How does a small helical protein grip a surface where exposed hydrophobic rings lie among charged side chains and bare backbone? It has to cover the nonpolar patches while finding partners for the polar groups it buries. The target here is a MmcQ/YjbR family DNA-binding protein from Campylobacterota, possibly a single domain of it, and the binder is a 65-residue minibinder. All structures and binding outcomes below come from computation, and none has been measured.

Target sequence: MNLEQLENILNSKKGSTKEYPFGDDVAVFKVINKMFALVLWRELPLKINLKCLPTDAKIYREIYKCVKPGYHMNKKHWNTITIDDTIKDEIVIDMINESYHLVVCKLTKKEKNDLQHHI

Starting binder: MKIKELLKKFKSFEEMKEYFLKVFEKKPEKDARFYYLAFKNANEKEIKDFLENVDEEEFLKIVNQ

Predicted starting complex, target first:
């Protein structure tokens, strides 16, 4: 998976915006002002921080060599995935969808309604 | 100590932002530069979300150096 493919997937999430609040080296994808992915787009291979349930995060780190505790992020709830040949694109996409879902689930009722009716 | 407890010591967002900018500006670590850029470039909502998601132990360790 290359940067263009990764960004297309991240941008396809409803209400997703790409911003650079921490400087140019990290692309931050948000929904309703909440981060769900941080892309270290200057890295080769690419790296992405994704939110994860704590139990799933531990399992992924055991199964996938490329999954490590979140870089600069809460190690209980965030993983860093190195997008290399050791992980299938479908698995990365599933992790993106779960991170997005976890962030959306924590939104207020008003924020969820705003997102649901966003055109 | 938790970040939330530390934040109670500031009277405003602007006071908090200025404090952390000064703290991280002078530190040589790569992690300190990431935190410095977060406070320098991000808006109030982004900084609040960042502080909720950052590695709390690492962040506070660098602050207290």
């Amino acid at each position: 998976m290359n940067l263009e493919q990764l960004e297309n997937i991240l941008n396809s999430k409803k209400g997703s915006t790409k911003e650079y609040p921490f400087g140019d080296d990290v692309a931050v994808f948000k929904v309703i002002n909440k981060m769900f992915a941080l892309v270290l787009w200057r890295e080769l291979p690419l790296k992405i921080n994704l939110k994860c349930l704590p139990t799933d995060a531990k399992i992924y780190r055991e199964i996938y060599k490329c999954v490590k505790p979140g870089y600069h992020m809460n190690k209980k709830h965030w993983n860093t995935i190195t997008i290399d040949d050791t992980i299938k694109d479908e698995i990365v996409i599933d992790m993106i969808n779960e991170s997005y879902h976890l962030v959306v689930c924590k939104l207020t009722k008003k924020e969820k309604n705003d997102l649901q009716h966003h055109i | 100590m938790k970040i939330k407890e530390l934040l109670k010591k500031f009277k405003s967002f602007e006071e908090m932002k200025e404090y952390f900018l000064k703290v991280f500006e002078k530190k040589p670590e790569k992690d300190a530069r990431f935190y410095y850029l977060a406070f320098k470039n991000a808006n109030e909502k982004e900084i609040k979300d960042f502080l909720e998601n950052v590695d709390e132990e690492e962040f506070l360790k660098i602050v207290n150096q």

Each mutant is made from the running best, initially the starting binder, and compared with it. Substitutions always refer to the binder.

## Mutant 1

What does A42→I + K45→L + V54→L + D55→E do? A42 grazes target P21, K45 grazes N33, and V54 brushes target H72, M73 and N74. D55 shares a backbone hydrogen bond with H72, lies against M73 and forms a salt bridge with K75.

Result: The prediction is about level, so none is kept. I42 packs against target P21, while both leucines remain marginal. E55 trades the aspartate's contacts for a hydrogen bond to the K75 backbone, and binder E58 picks up the salt bridge. Gains and losses may cancel.

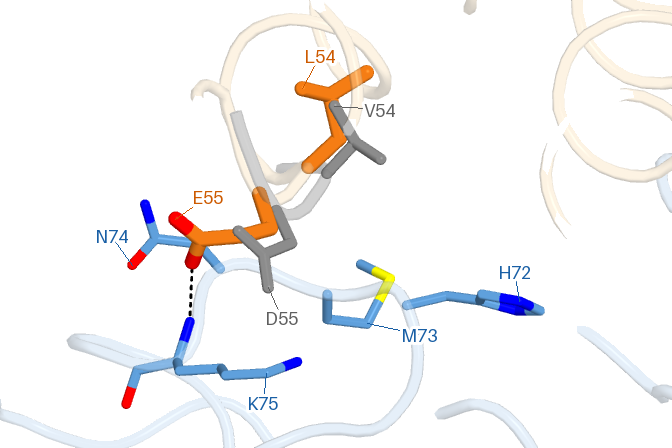
D55→E and V54→L beside target H72, M73, N74 and K75, with old side chains gray, new ones orange and target residues blue. In every panel, a dashed line is a polar contact in that particular model; the description keeps to bonds found in a majority of the models.

## Mutant 2

D49, in helix 4, rests on target K34 and M35 and hydrogen-bonds to the M35 backbone. How does D49→P fare?

Result: It falls far behind in the prediction, with no reliable placement on the target. Proline lacks a backbone NH and probably distorts this contact helix.

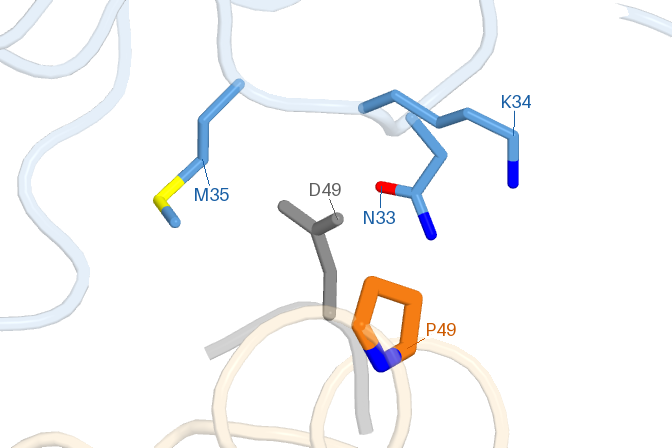
D49→P with target N33, K34 and M35.

## Mutant 3

Loop residue A42 only just reaches target P21. What follows from A42→M?

Result: This mutant comes out ahead in the prediction and becomes the running best. M42 covers both P21 and F22 of the target, and binder N41 now packs against P21 and hydrogen-bonds to its backbone, though some contacts with M35 and K75 fade. Methionine's flexible reach probably helps, since isoleucine in mutant 1 meets only P21.

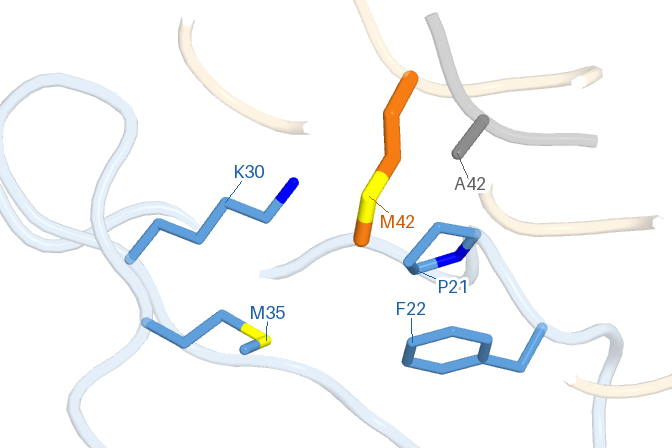
A42→M with target P21, F22, K30 and M35.

## Mutant 4

V54 sits in a loop, lightly brushing target H72, M73 and N74. What is the effect of V54→N?

Result: The prediction puts it far behind and finds no convincing bound arrangement. Such faint contacts do not explain the drop. Leucine is tolerated in mutant 1, so a hydrophobic side chain may support the binder's own structure here.

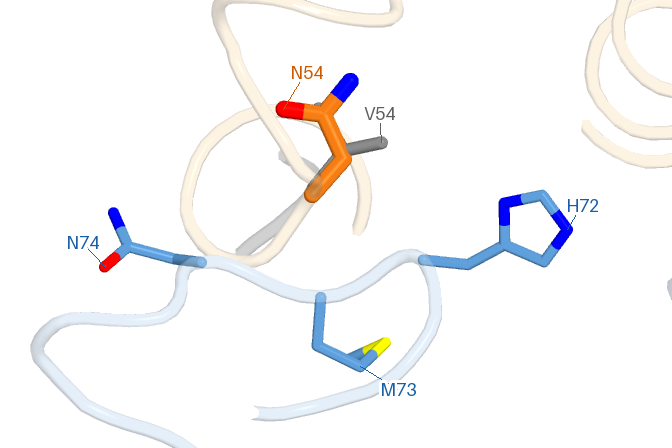
V54→N with target H72, M73 and N74.

## Mutant 5

E46, in helix 4, lies against target K30 and N33 and forms a salt bridge with that lysine, but also sits near the like-charged E19. How does E46→M compare?

Result: The two are roughly tied in the prediction, and E46 stays. Methionine packs against target E19, K30 and N33. Removing the charge may give up an attraction and a repulsion of similar size.

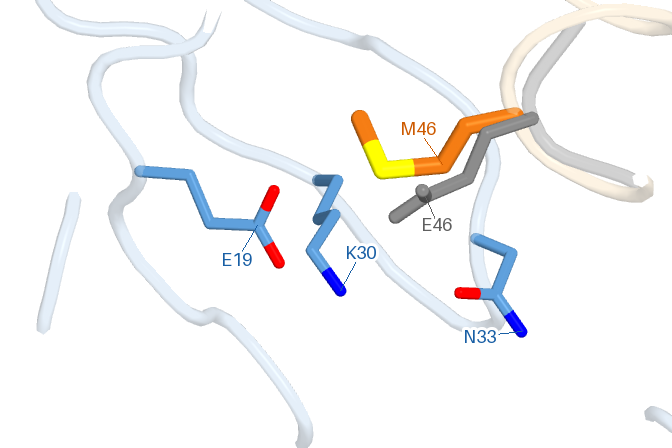
E46→M with target E19, K30 and N33.

## Mutant 6

What about E46→D, which shortens the acid lying between target E19, K30 and N33?

Result: Again the prediction hardly moves, and the substitution is dropped. D46 packs less but retains both the salt bridge to target K30 and the unfavorable closeness to E19, so the charge balance is probably similar.

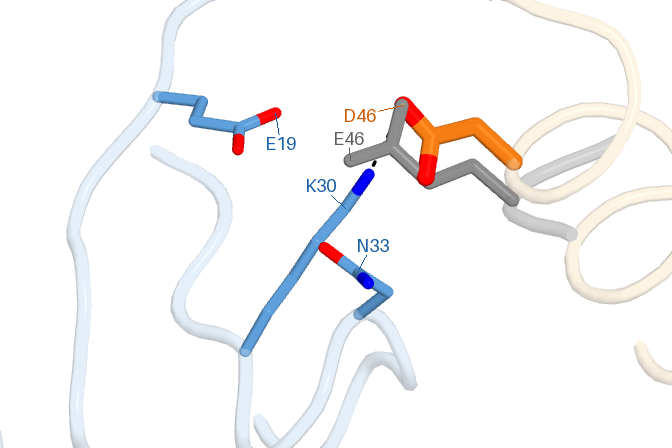
E46→D with target E19, K30 and N33.

## Mutant 7

F34, in helix 3, packs against target F22 and H72. What does adding a hydroxyl through F34→Y do?

Result: Tyrosine comes out ahead in the prediction and joins the running best. It gives up the H72 contact but stays on F22 and hydrogen-bonds to target D25, while binder E58 gains a salt bridge to K75. A ring with a polar tip seems to suit a hydrophobic patch bordered by an acid.

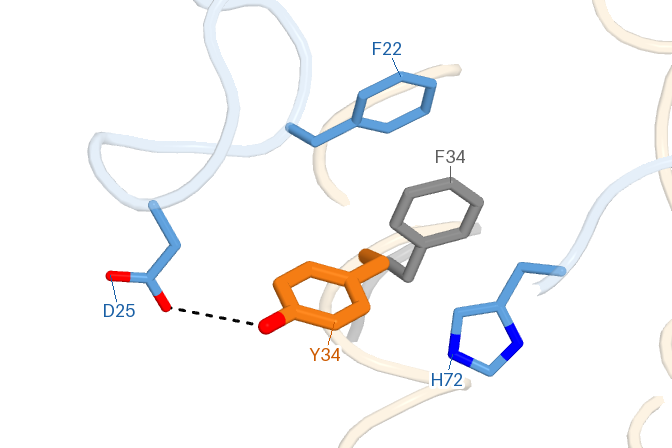
F34→Y with target F22, D25 and H72.

## Mutant 8

E46 still pairs with target K30, touches N33 and lies close to E19. What happens when E46→K reverses its charge?

Result: The mutant comes out far behind in the prediction. K46 forms a salt bridge with target E19 but no longer contacts K30, and binder N41 and K45 lose packing. Losing the original salt bridge is an unlikely explanation, since methionine is tolerated. More probably, this lysine-rich part of the target repels a positive charge.

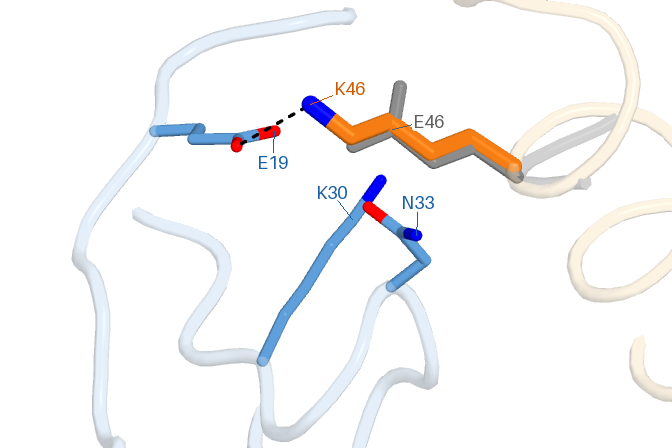
E46→K with target E19, K30 and N33.

## Mutant 9

Binder E25, in helix 2, has no lasting contact with the target. Where does E25→S land?

Result: It runs about even in the prediction and is not kept. Serine is also out of reach, as fits a position away from the interface. The bridge from binder E58 to target K75 disappears at no evident cost.

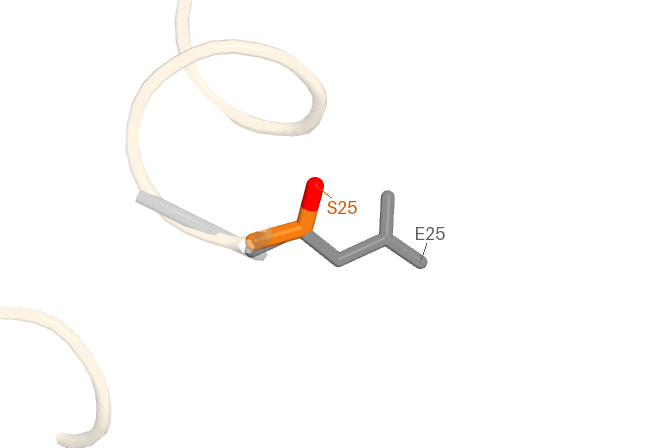
E25→S, with no target residue near enough to draw.

## Mutant 10

E58, in helix 5, hydrogen-bonds to target H72 and forms a salt bridge with K75. What does E58→L change?

Result: Predicted binding is much the same, so E58 remains. Leucine replaces the polar links with packing against H72. That may compensate, or the links may be worth little because water competes for them.

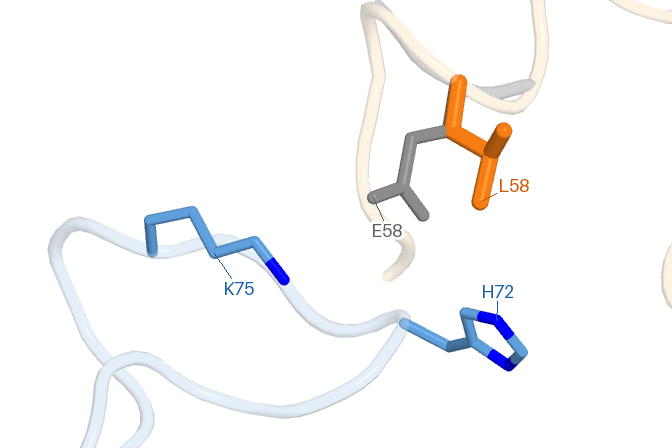
E58→L with target H72 and K75.

## Mutant 11

K45, in helix 4, leans on target N33. How does the charge reversal K45→E fare?

Result: It is neither ahead nor behind in the prediction, and the running best stands. E45 only skims N33, and with a neutral partner the sign of the charge may matter little.

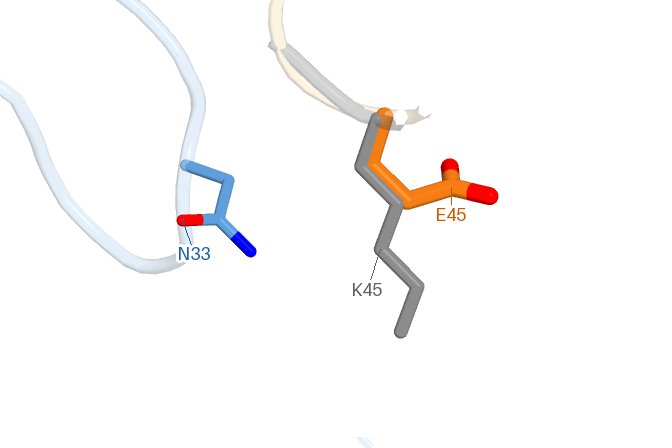
K45→E with target N33.

## Mutant 12

N41, in helix 3, packs against target P21 and hydrogen-bonds to its backbone. What comes of N41→A?

Result: Alanine ends up far behind in the prediction. It loses the hydrogen bond and scarcely reaches P21, while binder D31, L37 and E46 lose packing too. The asparagine's amide probably helps seat the whole helix against the target loop.

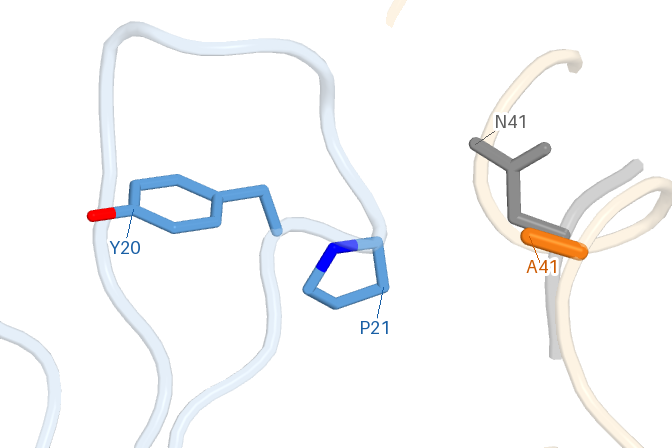
N41→A with target Y20 and P21.

## Mutant 13

What does E29→S + K45→E + E46→Q + N53→W do? Loop residue E29 has no stable target contact, K45 leans on target N33, and E46 lies among target E19, K30 and N33. N53, in helix 4, packs against and hydrogen-bonds to target W78, and shares a backbone hydrogen bond with N74.

Result: The combination comes out ahead in the prediction, and all four enter the running best. W53 keeps the backbone bond and spreads over target K51, N74, H77 and W78. Q46 hydrogen-bonds to E19 and N33 while still resting on target K30, E45 hydrogen-bonds to N33, and S29 makes no steady contact. Broader aromatic packing and relief of the E19 repulsion are both plausible causes, but no single substitution can be credited.

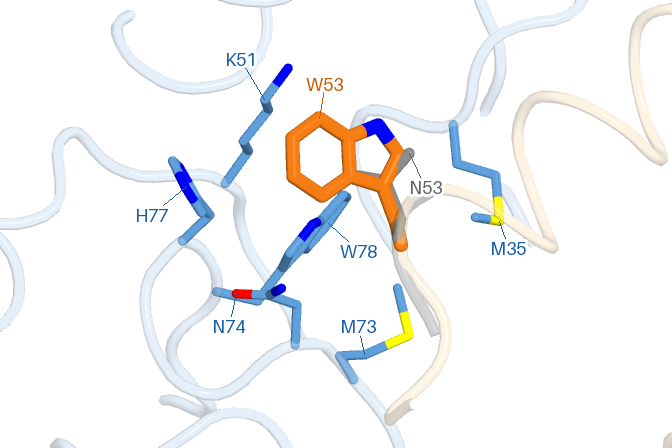
N53→W with target M35, K51, M73, N74, H77 and W78.

## Mutant 14

D49 lies against target K34 and hydrogen-bonds to the M35 backbone. What is the effect of D49→W?

Result: In the prediction it drops far behind. Tryptophan retains the hydrogen bond and adds packing against target M35, V103 and K106, but binder Y34 loses its bond to D25. The bulk may shift the binder, and, like proline, it removes an acid from beside target K34.

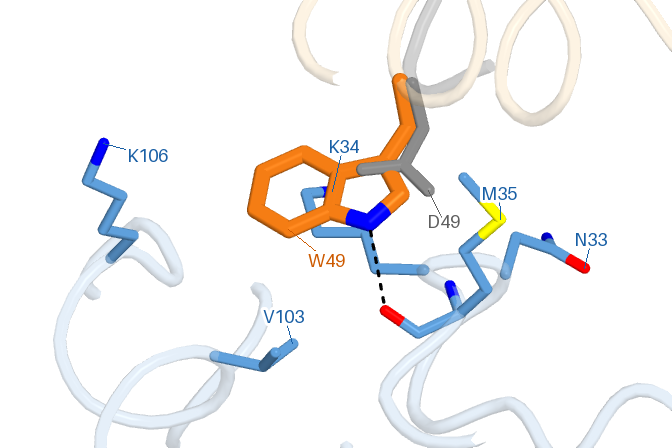
D49→W with target N33, K34, M35, V103 and K106.

## Mutant 15

A38, in helix 3, sits against target F22. How does A38→M compare?

Result: It comes out behind in the prediction. M38 still touches F22, but binder M42 loses its contact with that ring and W53 loses packing against target N74. The longer side chain probably crowds a space that alanine already fills.

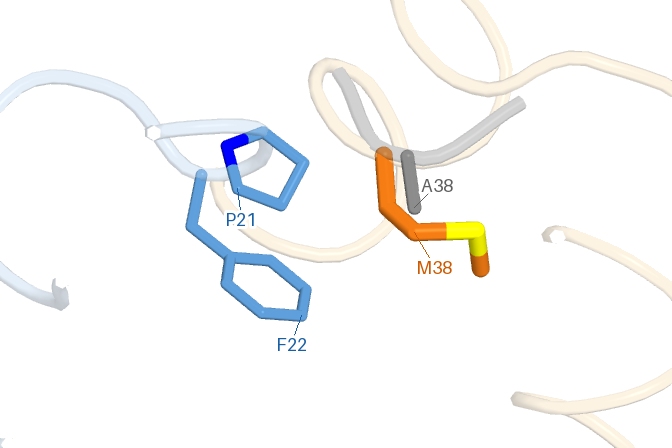
A38→M with target P21 and F22.

## Mutant 16

What if the same alanine, resting on target F22, undergoes A38→P?

Result: The prediction places this one behind too. P38 touches F22, but binder Y34 exchanges its hydrogen bond to target D25 for packing against H72. Proline may bend helix 3, suggesting that the position needs a residue both small and comfortable in a helix.

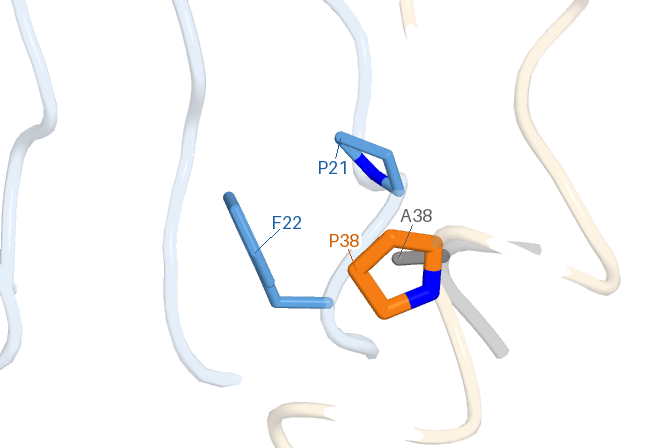
A38→P with target P21 and F22.

## Mutant 17

L37, also in helix 3, packs against target F22. What does L37→V do?

Result: Valine comes out behind in the prediction. It still meets F22, and binder A38 gains a backbone hydrogen bond with target P21, so the contacts offer no clear explanation. Valine may cover the ring less fully, and its β-branching suits a helix less well.

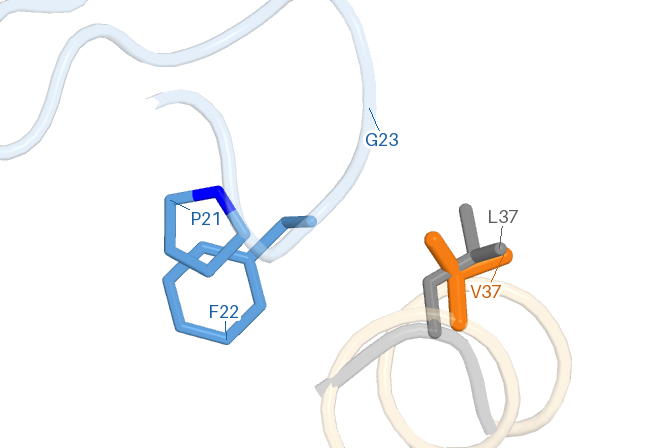
L37→V with target P21, F22 and G23.

## The final design

The overall best is mutant 13, carrying E29→S + F34→Y + A42→M + K45→E + E46→Q + N53→W. It comes out far ahead of the starting binder in the prediction, with a confidently modelled interface.

Final binder: MKIKELLKKFKSFEEMKEYFLKVFEKKPSKDARYYYLAFKNMNEEQIKDFLEWVDEEEFLKIVNQ

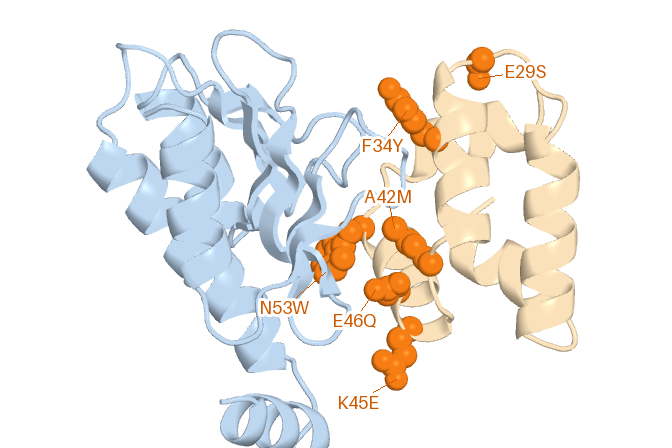
The final complex, with the target pale blue, the binder pale orange and side chains that differ from the start as orange spheres.

## What this target wants

The predictions favor a fitted, mostly hydrophobic cover for target P21 and F22. Binder Y34, L37, A38, M42 and F50 supply it, with a hydroxyl at 34 to reach target D25, leucine over valine at 37, a small residue at 38 and a long, flexible one at 42. Beside them, the amide of N41 engages the P21 backbone.

Along helix 4, they favor a neutral or acidic residue at 46 and aspartate at 49, next to target K34 and M35. Glutamine at 46 and tryptophan at 53, the latter against target H77 and W78, belong to the best design, though their support comes only from a combined mutant. Binder D55 and E58 meet target H72 and K75, but positions 58 and 45 appear tolerant, and 54 seems to need a hydrophobic side chain despite its faint target contact.

The predictions disfavor proline or added bulk at 38 and 49, lysine at 46, asparagine at 54 and trimming N41 to alanine. An extra contact or salt bridge offers little predicted benefit when it disturbs the fit elsewhere.